The target is a tetracyclin repressor-like C-terminal domain-containing protein from Streptomyces.

Target: MLESGDGTTYPEPGTDPRAVITAFLRSLRHGLDNPATASALMALAAQADRDPGAAHALAKISEDRHHALNRLLEPSGTQISADDFAQLVGPVMFRRFLDRRPVTDATIDTVVTHWLTSTRQPDGLPS

Starting nanobody, numbered sequentially: QVQLQESGGGLVQAGGSLRLSCAASGNIFGINSMGWYRQAPGKEREFVAAILSDSTTKYADSVKGRFTISRDNAKNTVYLQMNSLKPEDTAVYYCASWVWPYWGQGTQVTVSS

In silico complex, binder last:
Amino acid sequence: MLESGDGTTYPEPGTDPRAVITAFLRSLRHGLDNPATASALMALAAQADRDPGAAHALAKISEDRHHALNRLLEPSGTQISADDFAQLVGPVMFRRFLDRRPVTDATIDTVVTHWLTSTRQPDGLPS
Amino acid sequence: QVQLQESGGGLVQAGGSLRLSCAASGNIFGINSMGWYRQAPGKEREFVAAILSDSTTKYADSVKGRFTISRDNAKNTVYLQMNSLKPEDTAVYYCASWVWPYWGQGTQVTVSS
């Protein structure tokens, strides 16, 4: 089955990094809209300064998401560093948990375009 | 692509046991943190248990000591062993990856008194 039980499709590997990263961020947005998932993640975050096990769990979840994105990008030959991964997911996390404004498709497109532009030549021209 | 297949639900008397399975296919699942969630009639879906990619486990307080989550990486399968079941454990149980926060179709667990 290509869809989850709530109708959302899983991201698929692909040769176009823009398409893959966009689908990944839409998937993340969808998952974070689920209160049970969001609540579990925030409970770990709330405990992390006092509980090394919670801090470890957060780090492993982030690492696993990062590795999953790079697995999807393998057909494109693109690989995303840990710092660049944080730049891609950070705006989604901030909107969901801190300022609580919608993560629109336009927001996601802007994040992906900015990253693609920033990882190319400094003068902004495509190769 | 990732596909989740849940099984093991059913009707059981209070005090009984069930073992749920969540089999996943796809390269991403083998390194992912996995979780079990449940939704009782008229209630919001709630966290039950999680197992991280390094096999660290976490449990909701309501199930600690009664439920055990485990994983067989060779089979890409996560298990939830549920012992000492109570009527309040009656719910649809869903597995999900925390990397891909999608849900399976769920499996019904009904605990009769």
């Amino acid at each position: 089955m290509l869809e989850s039980g709530d109708g959302t499709t899983y991201p698929e590997p692909g040769t176009d990094p823009r398409a893959v990263i966009t689908a990944f961020l839409r998937s993340l947005r969808h998952g974070l809209d689920n209160p049970a998932t969001a609540s579990a993640l925030m409970a770990l975050a709330a405990q992390a300064d006092r509980d090394p096990g919670a801090a470890h769990a957060l780090a492993k979840i982030s690492e696993d998401r990062h590795h999953a994105l790079n697995r999807l990008l393998e057909p494109s030959g693109t690989q995303i560093s840990a710092d660049d991964f944080a730049q891609l997911v950070g705006p989604v996390m901030f909107r969901r948990f801190l300022d609580r404004r919608p993560v629109t498709d336009a927001t996601i497109d802007t994040v992906v375009t900015h990253w693609l532009t920033s990882t190319r030549q400094p003068d902004g021209l495509p190769s | 692509q990732v596909q989740l297949q849940e099984s093991g639900g059913g009707l059981v008397q209070a005090g009984g046991s069930l073992r749920l399975s969540c089999a996943a296919s796809g390269n991403i699942f083998g390194i992912n943190s996995m979780g079990w969630y449940r939704q009782a009639p008229g209630k919001e879906r709630e966290f039950v248990a999680a197992i991280l990619s390094d096999s660290t486990t976490k449990y909701a307080d309501s199930v600690k000591g009664r439920f055990t989550i485990s994983r067989d990486n060779a089979k890409n399968t996560v298990y939830l062993q549920m012992n000492s079941l109570k009527p309040e454990d009656t719910a649809v149980y869903y597995c999900a990856s925390w990397v891909w926060p999608y849900w399976g179709q769920g499996t019904q667990v009904t605990v009769s008194s």

All structures and effects described here come from computation, not from experiment.

Problem: The starting nanobody is our first parent, the best design so far. Its L52 touches target A57, P101 touches target G31, and Y102 has broad contacts, including hydrogen bonds to target T9 and S27. What do the substitutions L52I, P101A and Y102D do?

Solution: Predicted affinity barely changes, so the parent stays. I52 adds target I61 and A101 adds target S27, while D102 keeps only target Y10. Gains may offset losses, or the tyrosine may contribute little.

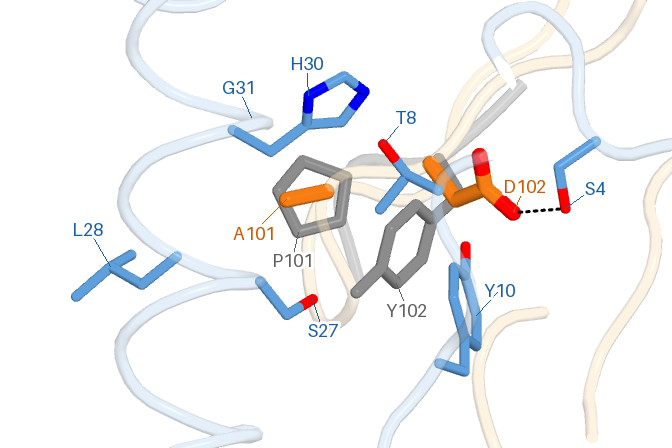
Y102D and P101A near target Y10, S27 and G31, with old side chains gray, new ones orange and target residues blue. These views use one predicted model apiece and draw its polar contacts as dashes; only those that persist from model to model count as bonds in the text.

Problem: Binder I28 has no consistent contact, S33 hydrogen-bonds to target D64, and K58 grazes target L44. How does a design with I28V, S33H and K58E fare?

Solution: Predicted affinity decreases sharply, and no reliable complex emerges. Histidine may be too bulky beside D64, though its effect is not isolated.

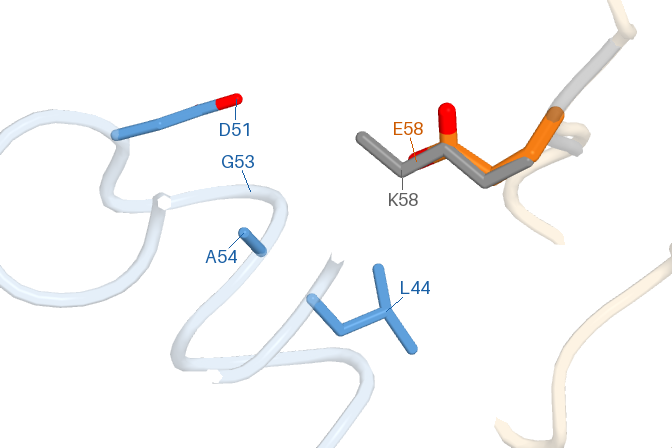
K58E overlaid on the parent's pose near target L44 and D51.

Problem: What about I31L, D54E and V99I? Binder I31 lacks a steady partner, D54 hydrogen-bonds to target H56, and V99 rests against target D64 and R65.

Solution: These conservative substitutions are expected to reduce affinity greatly. The binder cannot be placed with confidence; perhaps position 54 or 99 has no room for another carbon.

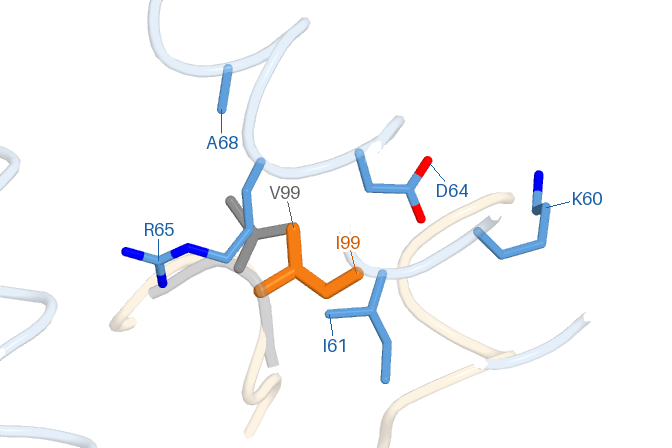
V99I beside target D64, R65 and A68.

Problem: Binder N27 makes no regular contact, S33 bonds to target D64, and L52 meets target A57. What follows from N27G, S33T and L52F?

Solution: Predicted affinity holds level, and the parent is kept. Threonine's hydroxyl preserves the D64 bond, while F52 extends to target K60 and I61 without a net benefit to the design.

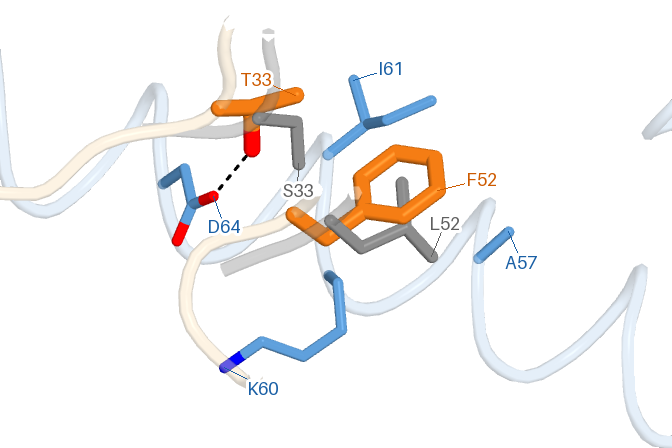
L52F and S33T with target A57, K60, I61 and D64.

Problem: Suppose I31Y and D54Y replace the binder's unengaged I31 and its D54, which contacts target H56 and K60. What happens?

Solution: There is a large decrease in predicted affinity, with no dependable pose. Losing a small acidic group near histidine and lysine is one possible cause; crowding by either ring is another.

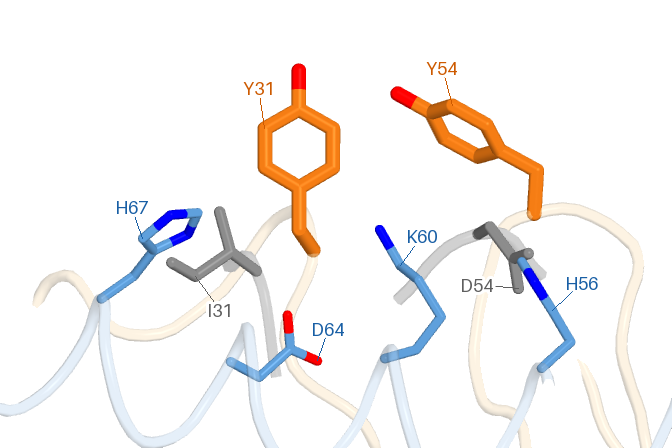
D54Y and I31Y on the parent's pose, near target H56, K60 and H67.

Problem: Binder N27 has no steady partner, S53 hydrogen-bonds to target D64, and Y102 to target T9 and S27. What do N27Y, S53A and Y102G bring?

Solution: Predicted affinity decreases steeply and the placement becomes uncertain. The lost serine hydroxyl could be responsible, as could glycine loosening CDR3.

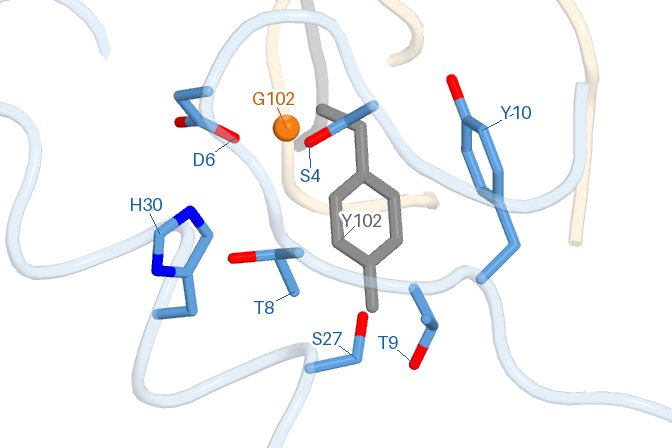
Y102G on the parent's pose, beside target T9, Y10 and S27.

Problem: Binder S33 and S53 both hydrogen-bond to target D64. What is the effect of S33D and S53L?

Solution: The pair is expected to reduce affinity severely, leaving no trustworthy pose. Neither new side chain normally donates a hydrogen bond, and D33 probably repels D64.

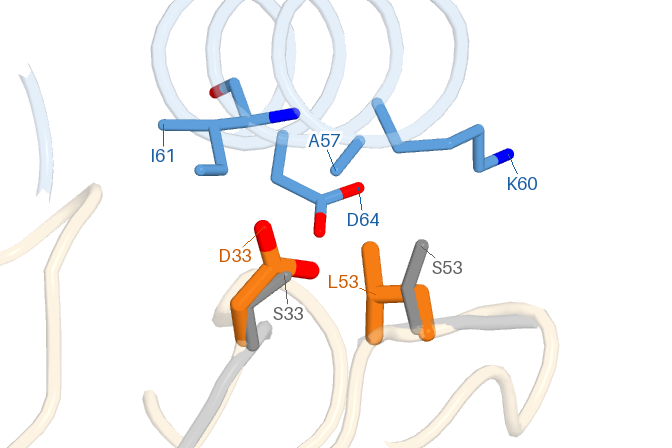
S33D and S53L superposed on the parent's pose around target K60 and D64.

Problem: Binder T56 brushes target H56, and P101 sits against target G31. How do T56F and P101H compare?

Solution: Predicted affinity increases, and this design becomes the parent. F56 lies against target G53 and H56, while H101 contacts target S27 and L28 and hydrogen-bonds to R65. Either ring may help by filling unused space.

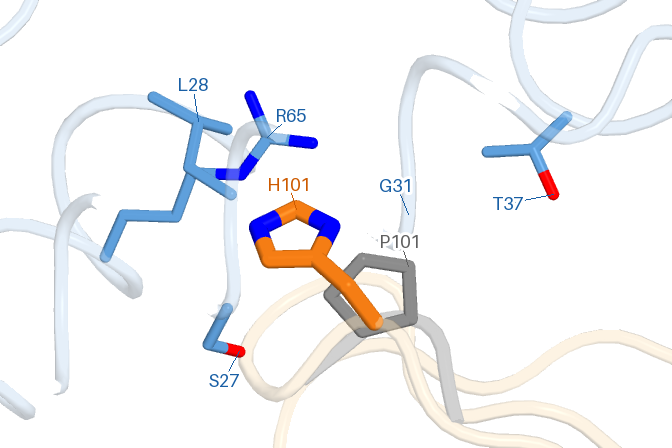
P101H among target S27, L28, G31 and R65.

Problem: In this parent, F29 touches target R71, and L52 spans target A57, K60 and I61. What comes of F29H and L52G?

Solution: They are expected to reduce affinity. H29 still reaches R71, but G52 loses its contacts, and binder H101 loses its bond to target R65. Removing leucine's nonpolar packing is the likelier cause.

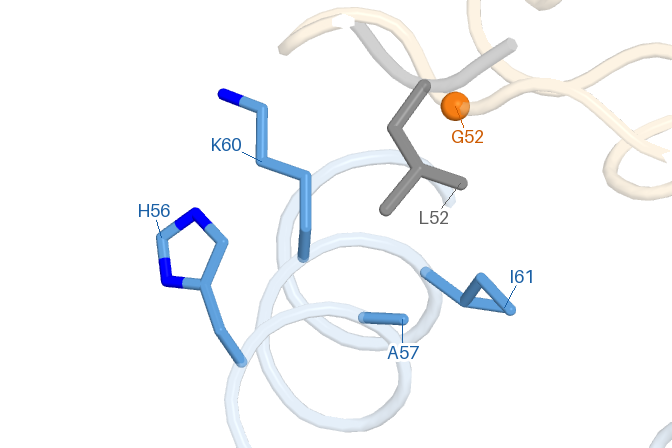
L52G opposite target A57, K60 and I61.

Problem: Binder F29 leans on target R71, and V99 on target D64 and R65. What if we make F29T and V99Q?

Solution: Predicted affinity decreases. Both new side chains only skim the target. Flexible, polar glutamine may fit this helix less well than compact valine, though F29T could contribute.

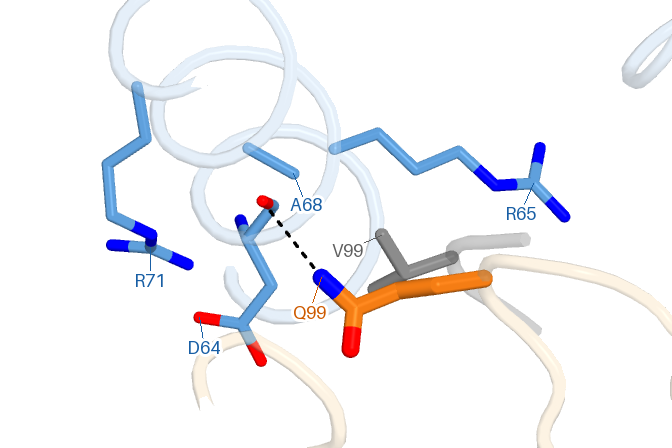
V99Q alongside target D64, R65, A68 and R71.

Problem: Binder S33 bonds to target D64, while Y102 now touches target T8 and Y10. Where do S33P and Y102D lead?

Solution: Predicted affinity decreases greatly, and the model finds no convincing arrangement. Y102D was tolerated in an earlier combination, so suspicion falls on proline, which lacks the hydroxyl and constrains the backbone.

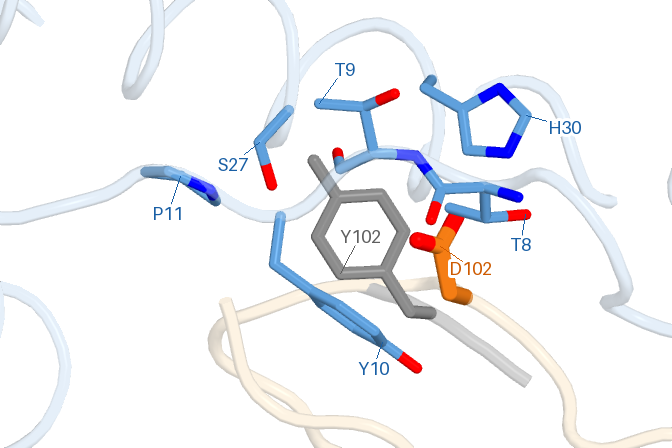
Y102D laid over the parent's pose near target T8 and Y10.

Problem: Binder N27 remains unengaged, F29 touches target R71, and K58 now forms a salt bridge with target D51. What do N27M, F29S and K58L do?

Solution: Together they are expected to enhance affinity, and all three carry forward. M27 and S29 merely graze target Y10 and R71, whereas L58 settles against target L44 and A57. That nonpolar contact plausibly outweighs the lost salt bridge.

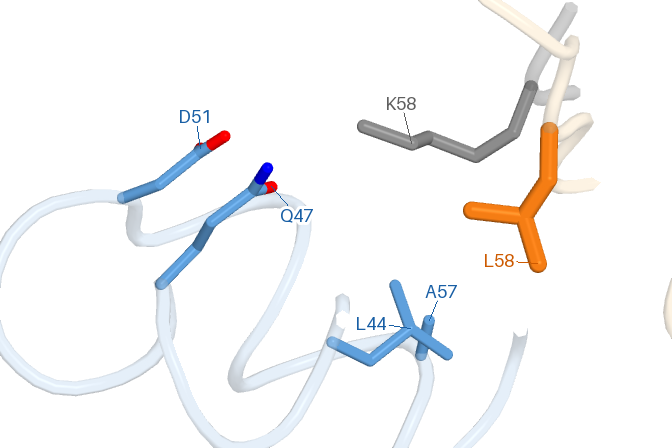
K58L with target L44, D51 and A57.

Problem: Binder L52 covers target A57, K60 and I61; S55 has no lasting contact. How do L52F and S55G perform?

Solution: Predicted affinity is essentially unchanged, so neither is kept. F52 covers the same residues and G55 gains no partner. Added packing by binder S33 on target D64 and binder W98 on target L41 brings no evident advantage.

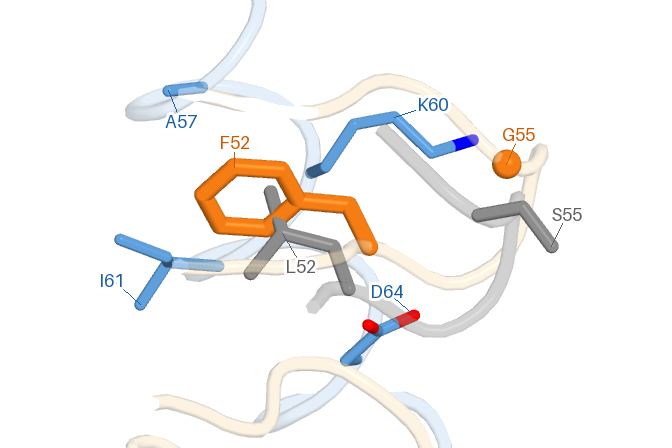
L52F and S55G near target A57, K60 and I61.

Problem: In the current parent, I28 touches target L72, S29 brushes target R71, and S53 bonds to target D64. What results from I28M, S29P and S53Q?

Solution: A decrease in predicted affinity. M28 and P29 disengage, and Q53 touches D64 without the hydrogen bond. That bond may matter, since every design replacing S53 has fared worse.

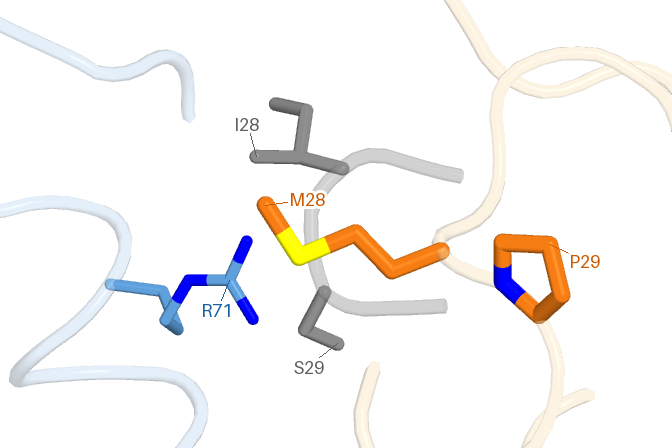
I28M and S29P near target R71, with the parent laid onto the new pose.

Problem: Consider S29K and F56L. Binder S29 grazes target R71, and F56 covers target G53, H56 and A57. What changes?

Solution: The substitutions are expected to reduce affinity. K29 stays marginal, and L56 retains only A57, suggesting that leucine cannot match the ring's broad surface.

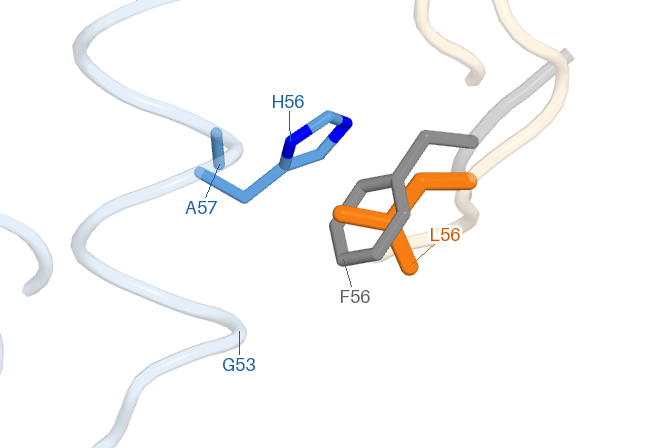
F56L against target G53, H56 and A57.

Problem: Binder L52 contacts target A57, K60 and I61, and Y102 contacts target Y10. What about L52F with Y102N?

Solution: Predicted affinity increases, and both enter the parent. F52 keeps the same partners, binder S33 and W98 again gain packing, and N102 just brushes target S4 and D6. Earlier designs with L52F were neutral, which points to Y102N or the combination, but the contacts do not explain the gain.

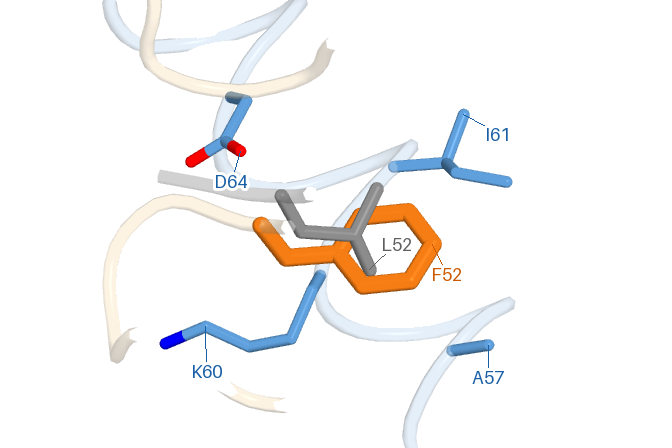
L52F facing target A57, K60, I61 and D64.

Problem: Binder S33 bonds to target D64, W98 nestles among target T37, A40, L41 and I61, and H101 touches target L28 and G31. How do S33A, W98L and H101I fare?

Solution: Predicted affinity decreases sharply, so the parent stands. A33 and L98 keep only backbone hydrogen bonds, to target D64 and R65 respectively, although I101 adds target T37 and R65. Losing the hydroxyl and the large indole ring probably outweighs that gain.

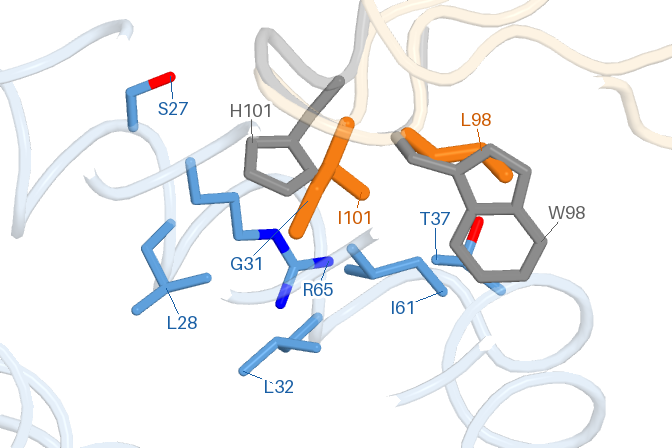
H101I and W98L among target L28, T37, I61 and R65.

The best design carries N27M, F29S, L52F, T56F, K58L, P101H and Y102N. Its interface is confidently modelled, and its predicted affinity is far above the starting nanobody's.

Final sequence: QVQLQESGGGLVQAGGSLRLSCAASGMISGINSMGWYRQAPGKEREFVAAIFSDSFTLYADSVKGRFTISRDNAKNTVYLQMNSLKPEDTAVYYCASWVWHNWGQGTQVTVSS

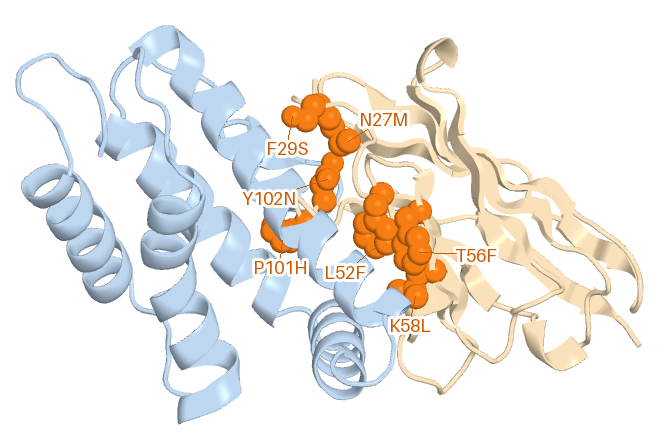
The final complex, with the target pale blue, the binder pale orange and substituted side chains as orange spheres.

What does this target want from a binder? The predictions favor small hydroxyl side chains facing target D64: serine or threonine at binder position 33 and serine at 53. Along the same helix and toward target L44, they favor nonpolar bulk in CDR2, with phenylalanine or a comparable hydrophobic residue at 52, phenylalanine at 56 and leucine at 58, alongside binder D54 bonding to target H56.

In the binder's CDR3, the favored design keeps the large W98, compact V99 and well-packed but untested W100, and adds histidine at 101. Position 102 does not need tyrosine, nor 29 phenylalanine. The predictions argue against removing the hydroxyls, replacing binder D54 or V99, or shrinking the side chains at 52, 56 and 98. Because the substitutions always come in groups, each of these single-position preferences remains an inference.